# Fitting a nanobody to a DUF4393 domain-containing protein

This site on a DUF4393 domain-containing protein from Gammaproteobacteria poses a mixed chemical problem. A binder has to cover a loop phenylalanine and its nonpolar neighbors while also satisfying nearby acidic side chains, which are costly to remove from water.

Target sequence: MSEEAKAVQEVAKSSGKAIDAGCEMARFIGRIIGGPLEQAAGIWEDRLKYARSINQLKLRDKFEEHLAKRGLSEPTRAVPMSFAVPLLQAATLEENDYLQDMWAAMLINAGDERVDVQFRRAFVSILEDMTSLDVKILKTIGDAQSLETQVRVFGGGFYVGYLPEEAAPMDDFEPNRPYPSKEVALSVSNLLRLNLLRNVDNPDGIPNNLEVDLTYLGEEFLRICSSEI

Starting nanobody: QVQLVEYGGGSVQAGGYLRLSCVASGSTSDISKMGWYRQAPGKERELVASIRRIGWTAYADSVKGRFTISRDNAKNTVYLQMNSLKPEDTAVYYCAAATYSSSTEIYWGQGTQVTVSS

A model of the two together, with the target as the first chain:
């Protein structure tokens, strides 16, 4: 019996209900780290087997979708274990489908040699601390790269009251300007705490929470989580 | 504080090309955005192209496909490659910068004249 067959068999024995998930995930992990199946099976046994099998397999399937969209059949870069293990552990515990897409995007960018990735464990911690609304807000700001928008925000920022639907500066002449909901206000506060956003300062340097823009860390985070190159 | 110096303006025939450059000095690590504005006689200054530190770009519709903005962060320099120039592109071109820490202030260069003759 080959060493690969023995490793697969040991995974199957340790999780009877998750037999297919354990074997499939060990093969998947091996592709991510560029390592032997026995090492990958050990990672699954030690860190991942307690996650729901459906979420483990969803992560793999979403990763395969990202590979296919990029015209790839395999990752082109081995992901260092010091980054891959915490990422896989966090991603497989995620229950929200929208956030699962973000986790898969982070994983494909780590495994795609065309993406200049600093393997910062902080990116994993940041995404663990985010809700789907947080991600939607951040993406809406990042997607606002039209010149019309950039003319209006070049020296300023984005009004929180239009989020998450629109990223635009406050219009001083708008008669019934919306006020941010409690949920949006909490999300913006969390994005500020995570240092993905910053306040656009008042002239006297006192922060106000009405307008925000990306930090450099926020820009890098969006890049590593982008489904596109 | 940030200081900006433009280079590369001049006169060219329609259909020609020019490359502008803008060298930043001072608190350059704090620069979040750089851009090129232009001002034709009798008109307001308008943003033509912008680039964020990460490399995200935006272009006015009138220059899309003809102009390319790029940024060399190691040299603190932004470039505007202007191809297929038209007489309508005649203007004074200004380099501009915004910072992460000074979000309501735009820093300006002195401007450089671009003249496109038919």
């Amino acid at each position: 019996m080959s060493e690969e067959a023995k490793a697969v068999q040991e995974v199957a024995k340790s999780s009877g209900k998750a037999i297919d998930a354990g074997c499939e995930m060990a093969r998947f992990i091996g592709r991510i780290i560029g390592g032997p199946l026995e090492q990958a099976a050990g990672i699954w046994e030690d860190r991942l087997k307690y996650a729901r099998s459906i979420n483990q397999l969803k992560l793999r399937d979403k990763f395969e979708e990202h590979l296919a969209k990029r015209g790839l059949s395999e990752p082109t870069r081995a992901v260092p274990m010091s980054f891959a293990v915490p990422l896989l552990q966090a991603a497989t515990l995620e229950e929200n489908d929208y956030l699962q897409d973000m986790w898969a995007a982070m994983l494909i960018n780590a495994g795609d040699e065309r993406v200049d990735v600093q393997f910062r464990r902080a990116f994993v911690s940041i995404l663990e601390d985010m809700t789907s609304l947080d991600v939607k807000i951040l993406k809406t700001i990042g997607d606002a790269q039209s010149l019309e928008t950039q003319v209006r925000v070049f020296g300023g920022g984005f009004y929180v009251g239009y989020l998450p639907e629109e990223a635009a500066p406050m219009d001083d002449f708008e008669p019934n300007r919306p006020y941010p909901s409690k949920e949006v206000a909490l999300s913006v506060s969390n994005l500020l705490r995570l240092n993905l956003l910053r306040n656009v300062d008042n002239p006297d340097g006192i922060p106000n929470n009405l307008e925000v823009d990306l930090t450099y860390l926020g820009e890098e985070f969006l890049r590593i989580c982008s489904s596109e190159i | 504080q940030v200081q900006l110096v433009e280079y590369g303006g001049g006169s060219v025939q329609a259909g020609g090309y020019l490359r502008l450059s803008c060298v930043a000095s001072g608190s350059t690590s704090d620069i979040s955005k750089m851009g090129w504005y232009r001002q034709a006689p009798g008109k307001e200054r308008e943003l033509v192209a912008s680039i964020r530190r990460i490399g995200w770009t935006a272009y006015a519709d009138s220059v899309k496909g003809r102009f390319t903005i790029s940024r060399d962060n190691a040299k603190n320099t932004v470039y505007l490659q202007m191809n297929s120039l038209k007489p309508e592109d005649t203007a004074v071109y200004y380099c501009a910068a915004a910072t992460y820490s000074s979000s309501t202030e735009i820093y300006w260069g002195q401007g450089t004249q671009v003249t496109v003759s038919s």

All structures and binding effects described here are computed rather than measured. Numbering is sequential along each chain and follows no antibody scheme.

In the starting design, the binder's Lys33, Tyr37, Leu47, Ser50, Ala96, Ala98 and Ile106 surround target Phe154. Binder Lys33 and Arg52 form salt bridges with target Asp213, and Arg52 also pairs with target Glu219. Each mutant is compared with the working design, the best one up to that point.

## 1. I54V

Binder Ile54, in CDR2, rests against Glu219 and Arg223 on a target helix, and valine shortens it by one carbon. Predicted affinity is essentially unchanged, so isoleucine stays. Val54 keeps the Glu219 contact and loses Arg223, suggesting that the latter contributes little.

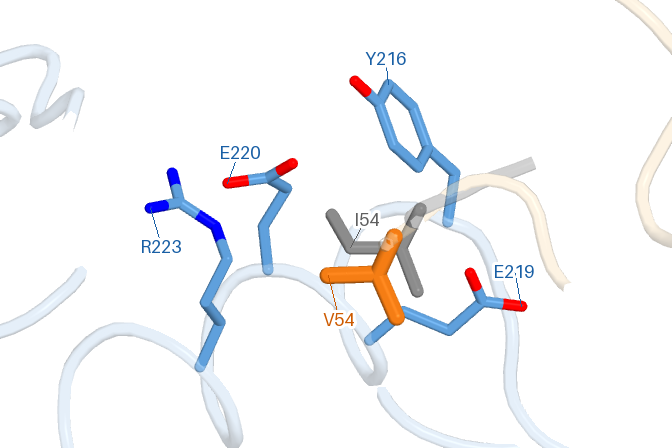
I54V beside target Tyr216, Glu219, Glu220 and Arg223, with the old side chain gray, the new one orange and target residues blue. In every panel, a dashed line is a polar contact in that particular model; a bond that most other predictions lack is treated as absent in the text.

## 2. A98P

Proline replaces binder Ala98, a CDR3 residue touching target Phe154. The mutation is expected to enhance affinity and enters the working design. Pro98 still meets Phe154, but other contacts shift. Binder Asp30 takes over from Tyr100 in making a backbone hydrogen bond to target Arg198, and Tyr100 leaves target Thr215 and Tyr216 for Val200. Proline's restricted backbone may hold CDR3 in a favorable shape.

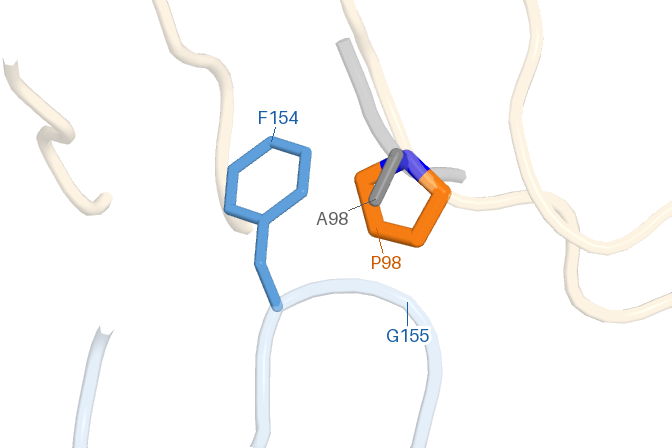
A98P with target Phe154 and Gly155.

## 3. G35D

Binder Gly35, in CDR1, only grazes target Phe154, and aspartate adds a short acidic side chain. Affinity is expected to fall sharply, so glycine stays. No reliable binding pose emerges, perhaps because the carboxylate would be crowded and stripped of water beside the aromatic ring.

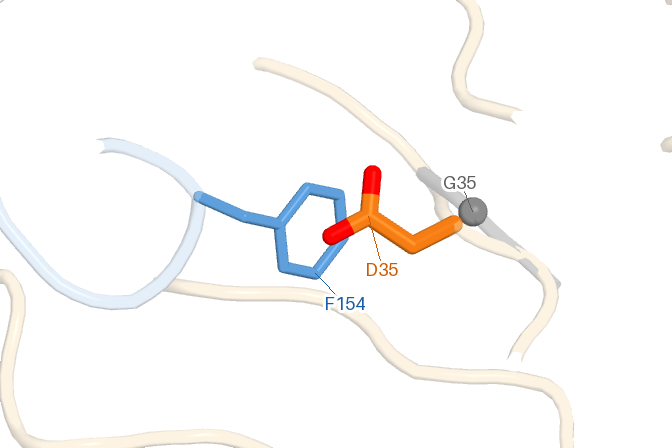
G35D laid onto the earlier design's pose, near target Phe154.

## 4. G35V

The same glycine at the edge of target Phe154 now becomes a nonpolar valine. This too is expected to reduce affinity greatly and is dropped. The mutant cannot be placed on the target with confidence. Since valine carries no charge, lack of room or a need for glycine's backbone freedom is the likelier shared explanation.

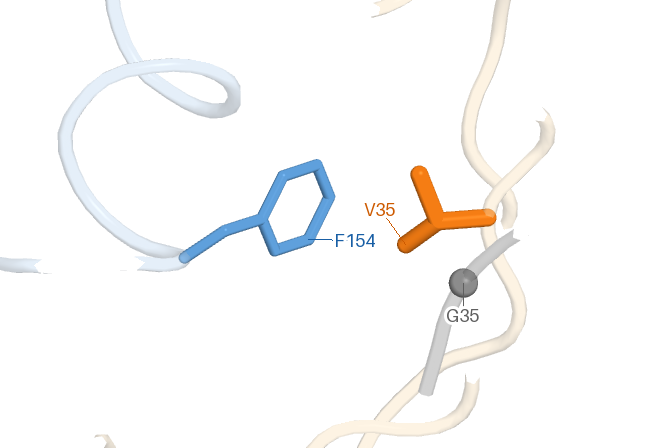
G35V next to target Phe154.

## 5. I54Y

In the working design, binder Ile54 touches target Glu219 and Glu220, and its backbone hydrogen-bonds to Glu219. Tyrosine here brings a large predicted loss of affinity and is not kept. The pose becomes uncertain, possibly because the ring is too bulky to let CDR2 lie against the helix.

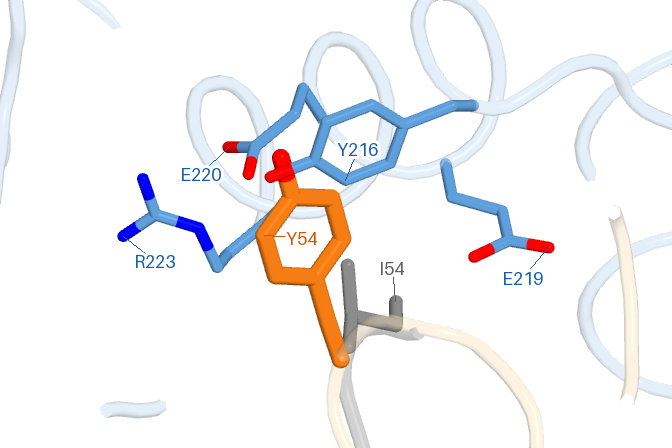
I54Y overlaid on the earlier pose, with target Tyr216, Glu219, Glu220 and Arg223.

## 6. Y100E

Binder Tyr100, in CDR3, lies against target Arg198 and Val200. Swapping it for glutamate is expected to reduce affinity, so tyrosine remains. Glu100 touches Arg198, hydrogen-bonds to it through its own backbone, and also bonds to the backbone of target Tyr216. However, the Val200 contact disappears, as does the bond from binder Asp30 to Arg198. The new polar contacts apparently do not repay these losses.

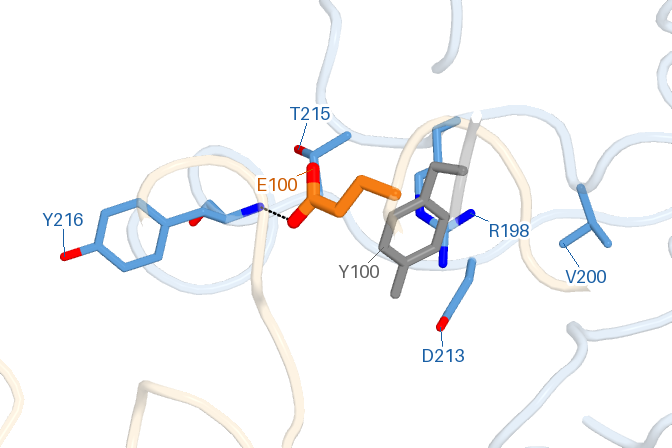
Y100E among target Arg198, Val200, Asp213, Thr215 and Tyr216.

## 7. G35R

A long, positively charged arginine replaces binder Gly35, which scarcely reaches target Phe154. A steep drop in affinity is expected, and the working design stands. No dependable pose is found. With acidic, nonpolar and basic replacements faring alike, the position probably has little room for a side chain.

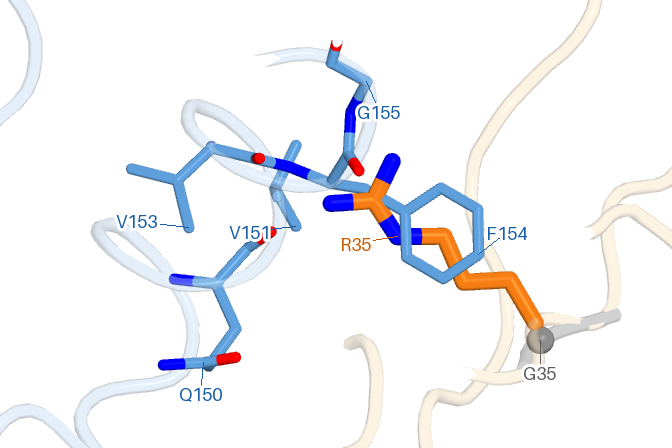
G35R placed on the earlier pose, with target Gln150, Val151, Val153, Phe154 and Gly155.

## 8. A96Y

Binder Ala96, in CDR3, contacts target Phe154, and this mutant gives it a tyrosine ring. The change is expected to reduce affinity severely and is discarded. The complex cannot be modelled confidently. Although aromatic rings can stack, this one may occupy the space that Phe154 needs.

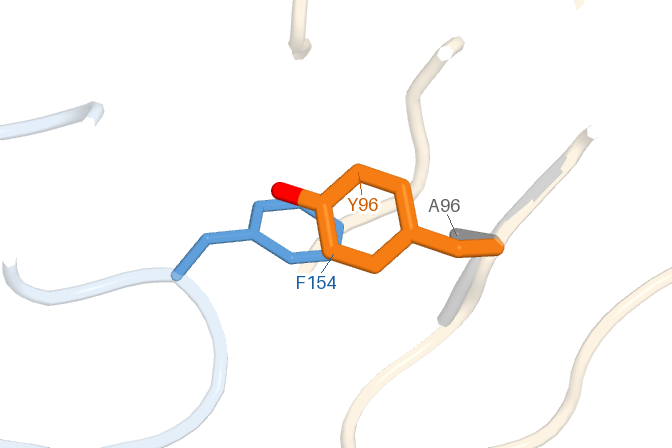
A96Y superimposed on the earlier pose, beside target Phe154.

## 9. Y59R

Binder Tyr59, in CDR2, brushes target Leu147 and is changed to arginine. Lower affinity is expected, so tyrosine is retained. Arg59 makes the same marginal contact, which leaves the result unexplained by the interface.

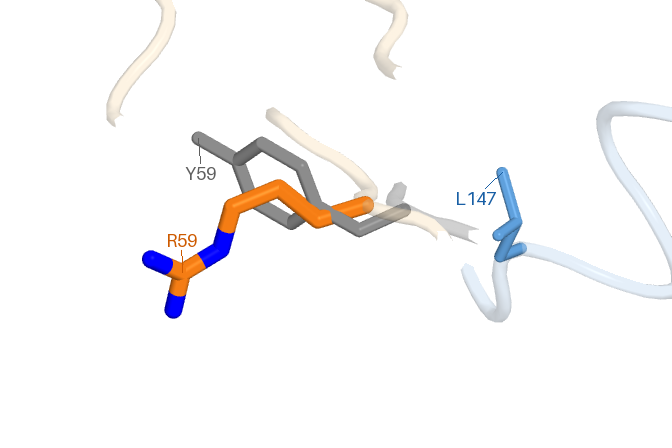
Y59R near target Leu147.

## 10. Y100F

Phenylalanine removes just the hydroxyl from binder Tyr100, which contacts target Arg198 and Val200. The mutation is expected to reduce affinity and is left out. Phe100 stays against Arg198 but trades Val200 for target Asp213. Together with Y100E, this suggests that both ring and hydroxyl help seat the residue.

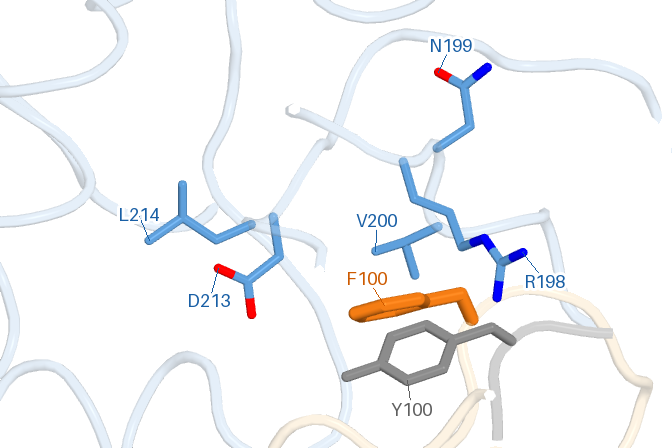
Y100F with target Arg198, Asn199, Val200, Asp213 and Leu214.

## 11. A58W

Binder Ala58, in CDR2, touches target Leu147 and becomes a much larger tryptophan. Affinity is expected to stay about level, and alanine is kept. Trp58 hydrogen-bonds to the Leu147 backbone and meets target Gln150 and Val151. Meanwhile, binder Leu47 loses target Val151 and binder Trp56 loses target Gly142, so gains and losses may cancel.

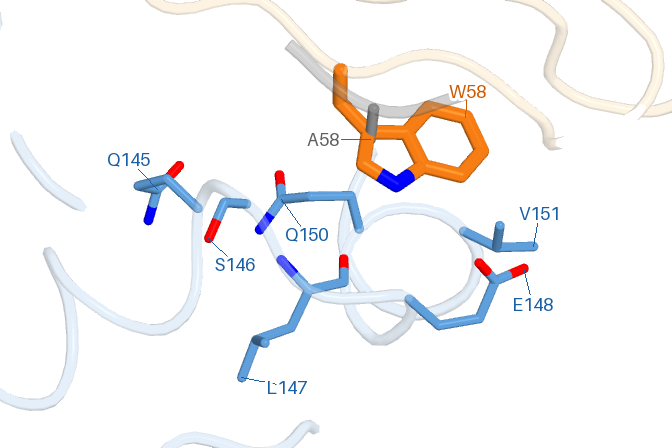
A58W alongside target Gln145, Ser146, Leu147, Glu148, Gln150 and Val151.

## 12. I54T

Threonine puts a smaller, polar side chain in place of binder Ile54, against target Glu219 and Glu220. Predicted affinity falls steeply, so isoleucine remains. There is no trustworthy pose to inspect. Threonine resembles valine in shape, and valine is tolerated in the starting design, so the position probably needs nonpolar character as well as modest size.

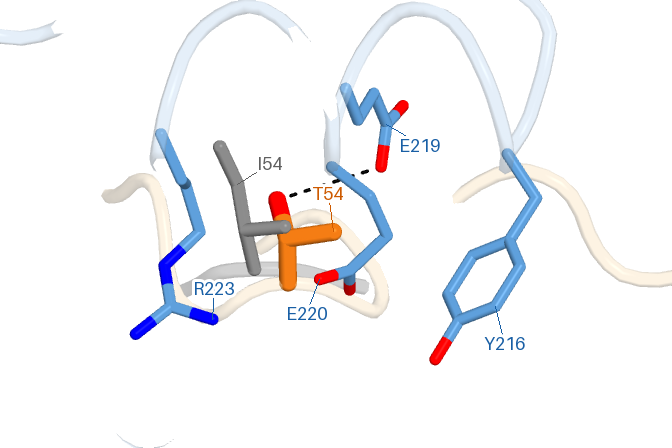
I54T with target Tyr216, Glu219, Glu220 and Arg223.

## 13. S103G

Binder Ser103, in CDR3, has no consistent target contact in the working design. Replacing it with glycine is expected to enhance affinity, and the working design becomes A98P+S103G. Gly103 itself only skims target Pro203. However, binder Pro98 now reaches target Gly155, while binder Tyr100 gains a hydrogen bond to target Asp213 and a backbone-to-backbone bond with target Asp201. Glycine may permit a turn that settles the rest of the loop.

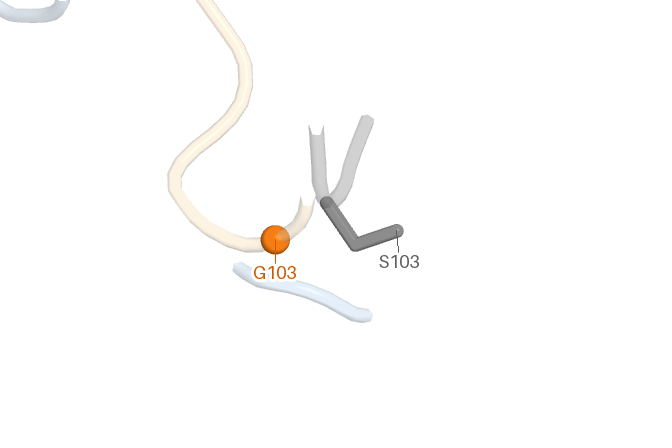
S103G with the old binder laid onto the new pose and no target residue close enough to draw.

## 14. A96G

Glycine removes the methyl group of binder Ala96, next to target Phe154. A large reduction in affinity is expected, so alanine stays. Gly96 hardly reaches the ring, binder Pro98 loses target Gly155, and binder Ile54 loses its backbone bond to target Glu219. Read with A96Y, this suggests a close fit in which a methyl fills the gap without crowding.

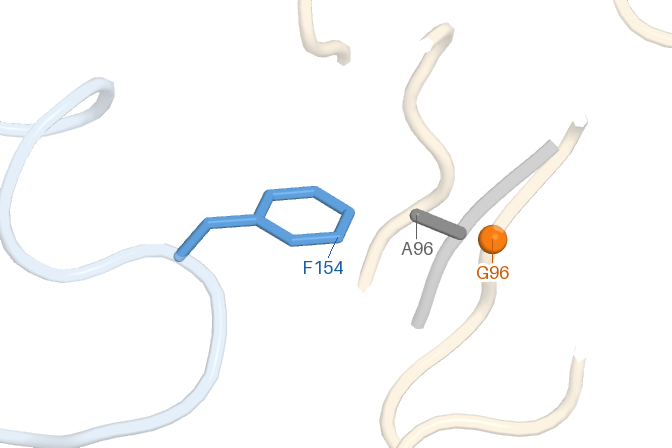
A96G beside target Phe154.

## 15. I54F

Binder Ile54 now contacts target Glu219, Glu220 and Arg223, and phenylalanine offers a larger nonpolar surface. The mutation is expected to reduce affinity greatly and is not adopted. As with tyrosine, the pose is unresolved, pointing to aromatic bulk as the likely obstacle.

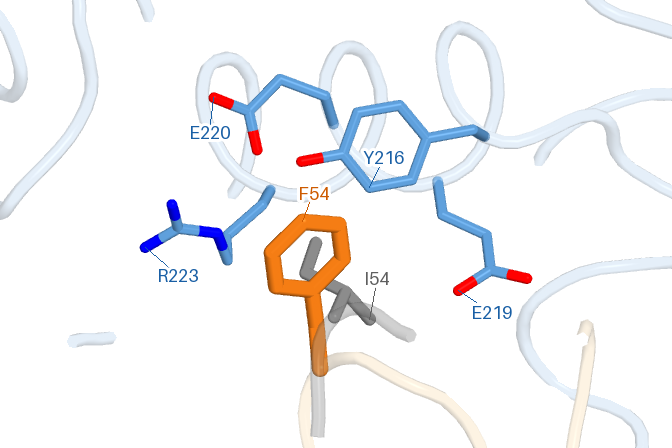
I54F set onto the earlier pose, with target Tyr216, Glu219, Glu220 and Arg223.

## 16. R53K

Binder Arg53, in CDR2, leans on target Tyr216, and lysine keeps its charge with a smaller end group. Affinity is expected to rise, and the mutation joins the working design. Lys53 still meets Tyr216, while binder Ser50 loses touch with target Phe154. These contacts do not explain the gain.

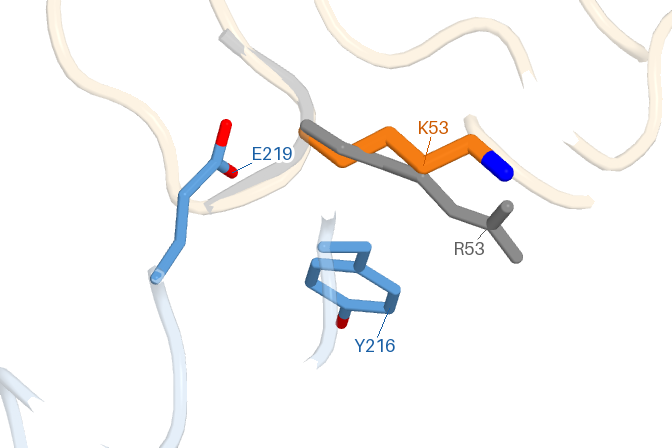
R53K with target Tyr216 and Glu219.

## What this target wants from a binder

The best design is R53K+A98P+S103G, which has a confidently modelled interface and is expected to bind far more strongly than the starting nanobody.

Final sequence: QVQLVEYGGGSVQAGGYLRLSCVASGSTSDISKMGWYRQAPGKERELVASIRKIGWTAYADSVKGRFTISRDNAKNTVYLQMNSLKPEDTAVYYCAAPTYSSGTEIYWGQGTQVTVSS

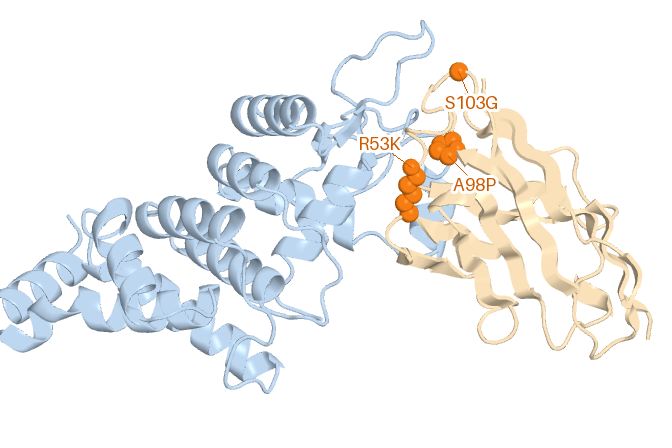
The final complex, with the target pale blue, the binder pale orange and side chains that differ from the start as orange spheres.

The predictions favor a snug pocket for target Phe154, lined by binder Lys33, Tyr37, Leu47, Ala96, Pro98 and Ile106. They argue for keeping glycine at binder position 35 and alanine at 96, and against either crowding the pocket or hollowing it out.

On the acidic side, the modelled interface pairs binder Lys33 and Arg52 with target Asp213, and Arg52 with target Glu219, while binder Trp56 covers target Leu214 and Leu222. These binder positions are unmutated, so their importance is inferred from contacts alone. Nearby, the predictions favor lysine at binder position 53, tyrosine over arginine at 59, and a branched aliphatic residue at 54, where aromatic rings and threonine are best avoided. Extra bulk at 58 brings no predicted benefit.

In CDR3, the favored combination is proline at 98, tyrosine with both ring and hydroxyl at 100, and glycine at 103. The proline and glycine appear to work by positioning their neighbors, so the predictions here favor tuning loop shape over adding larger side chains.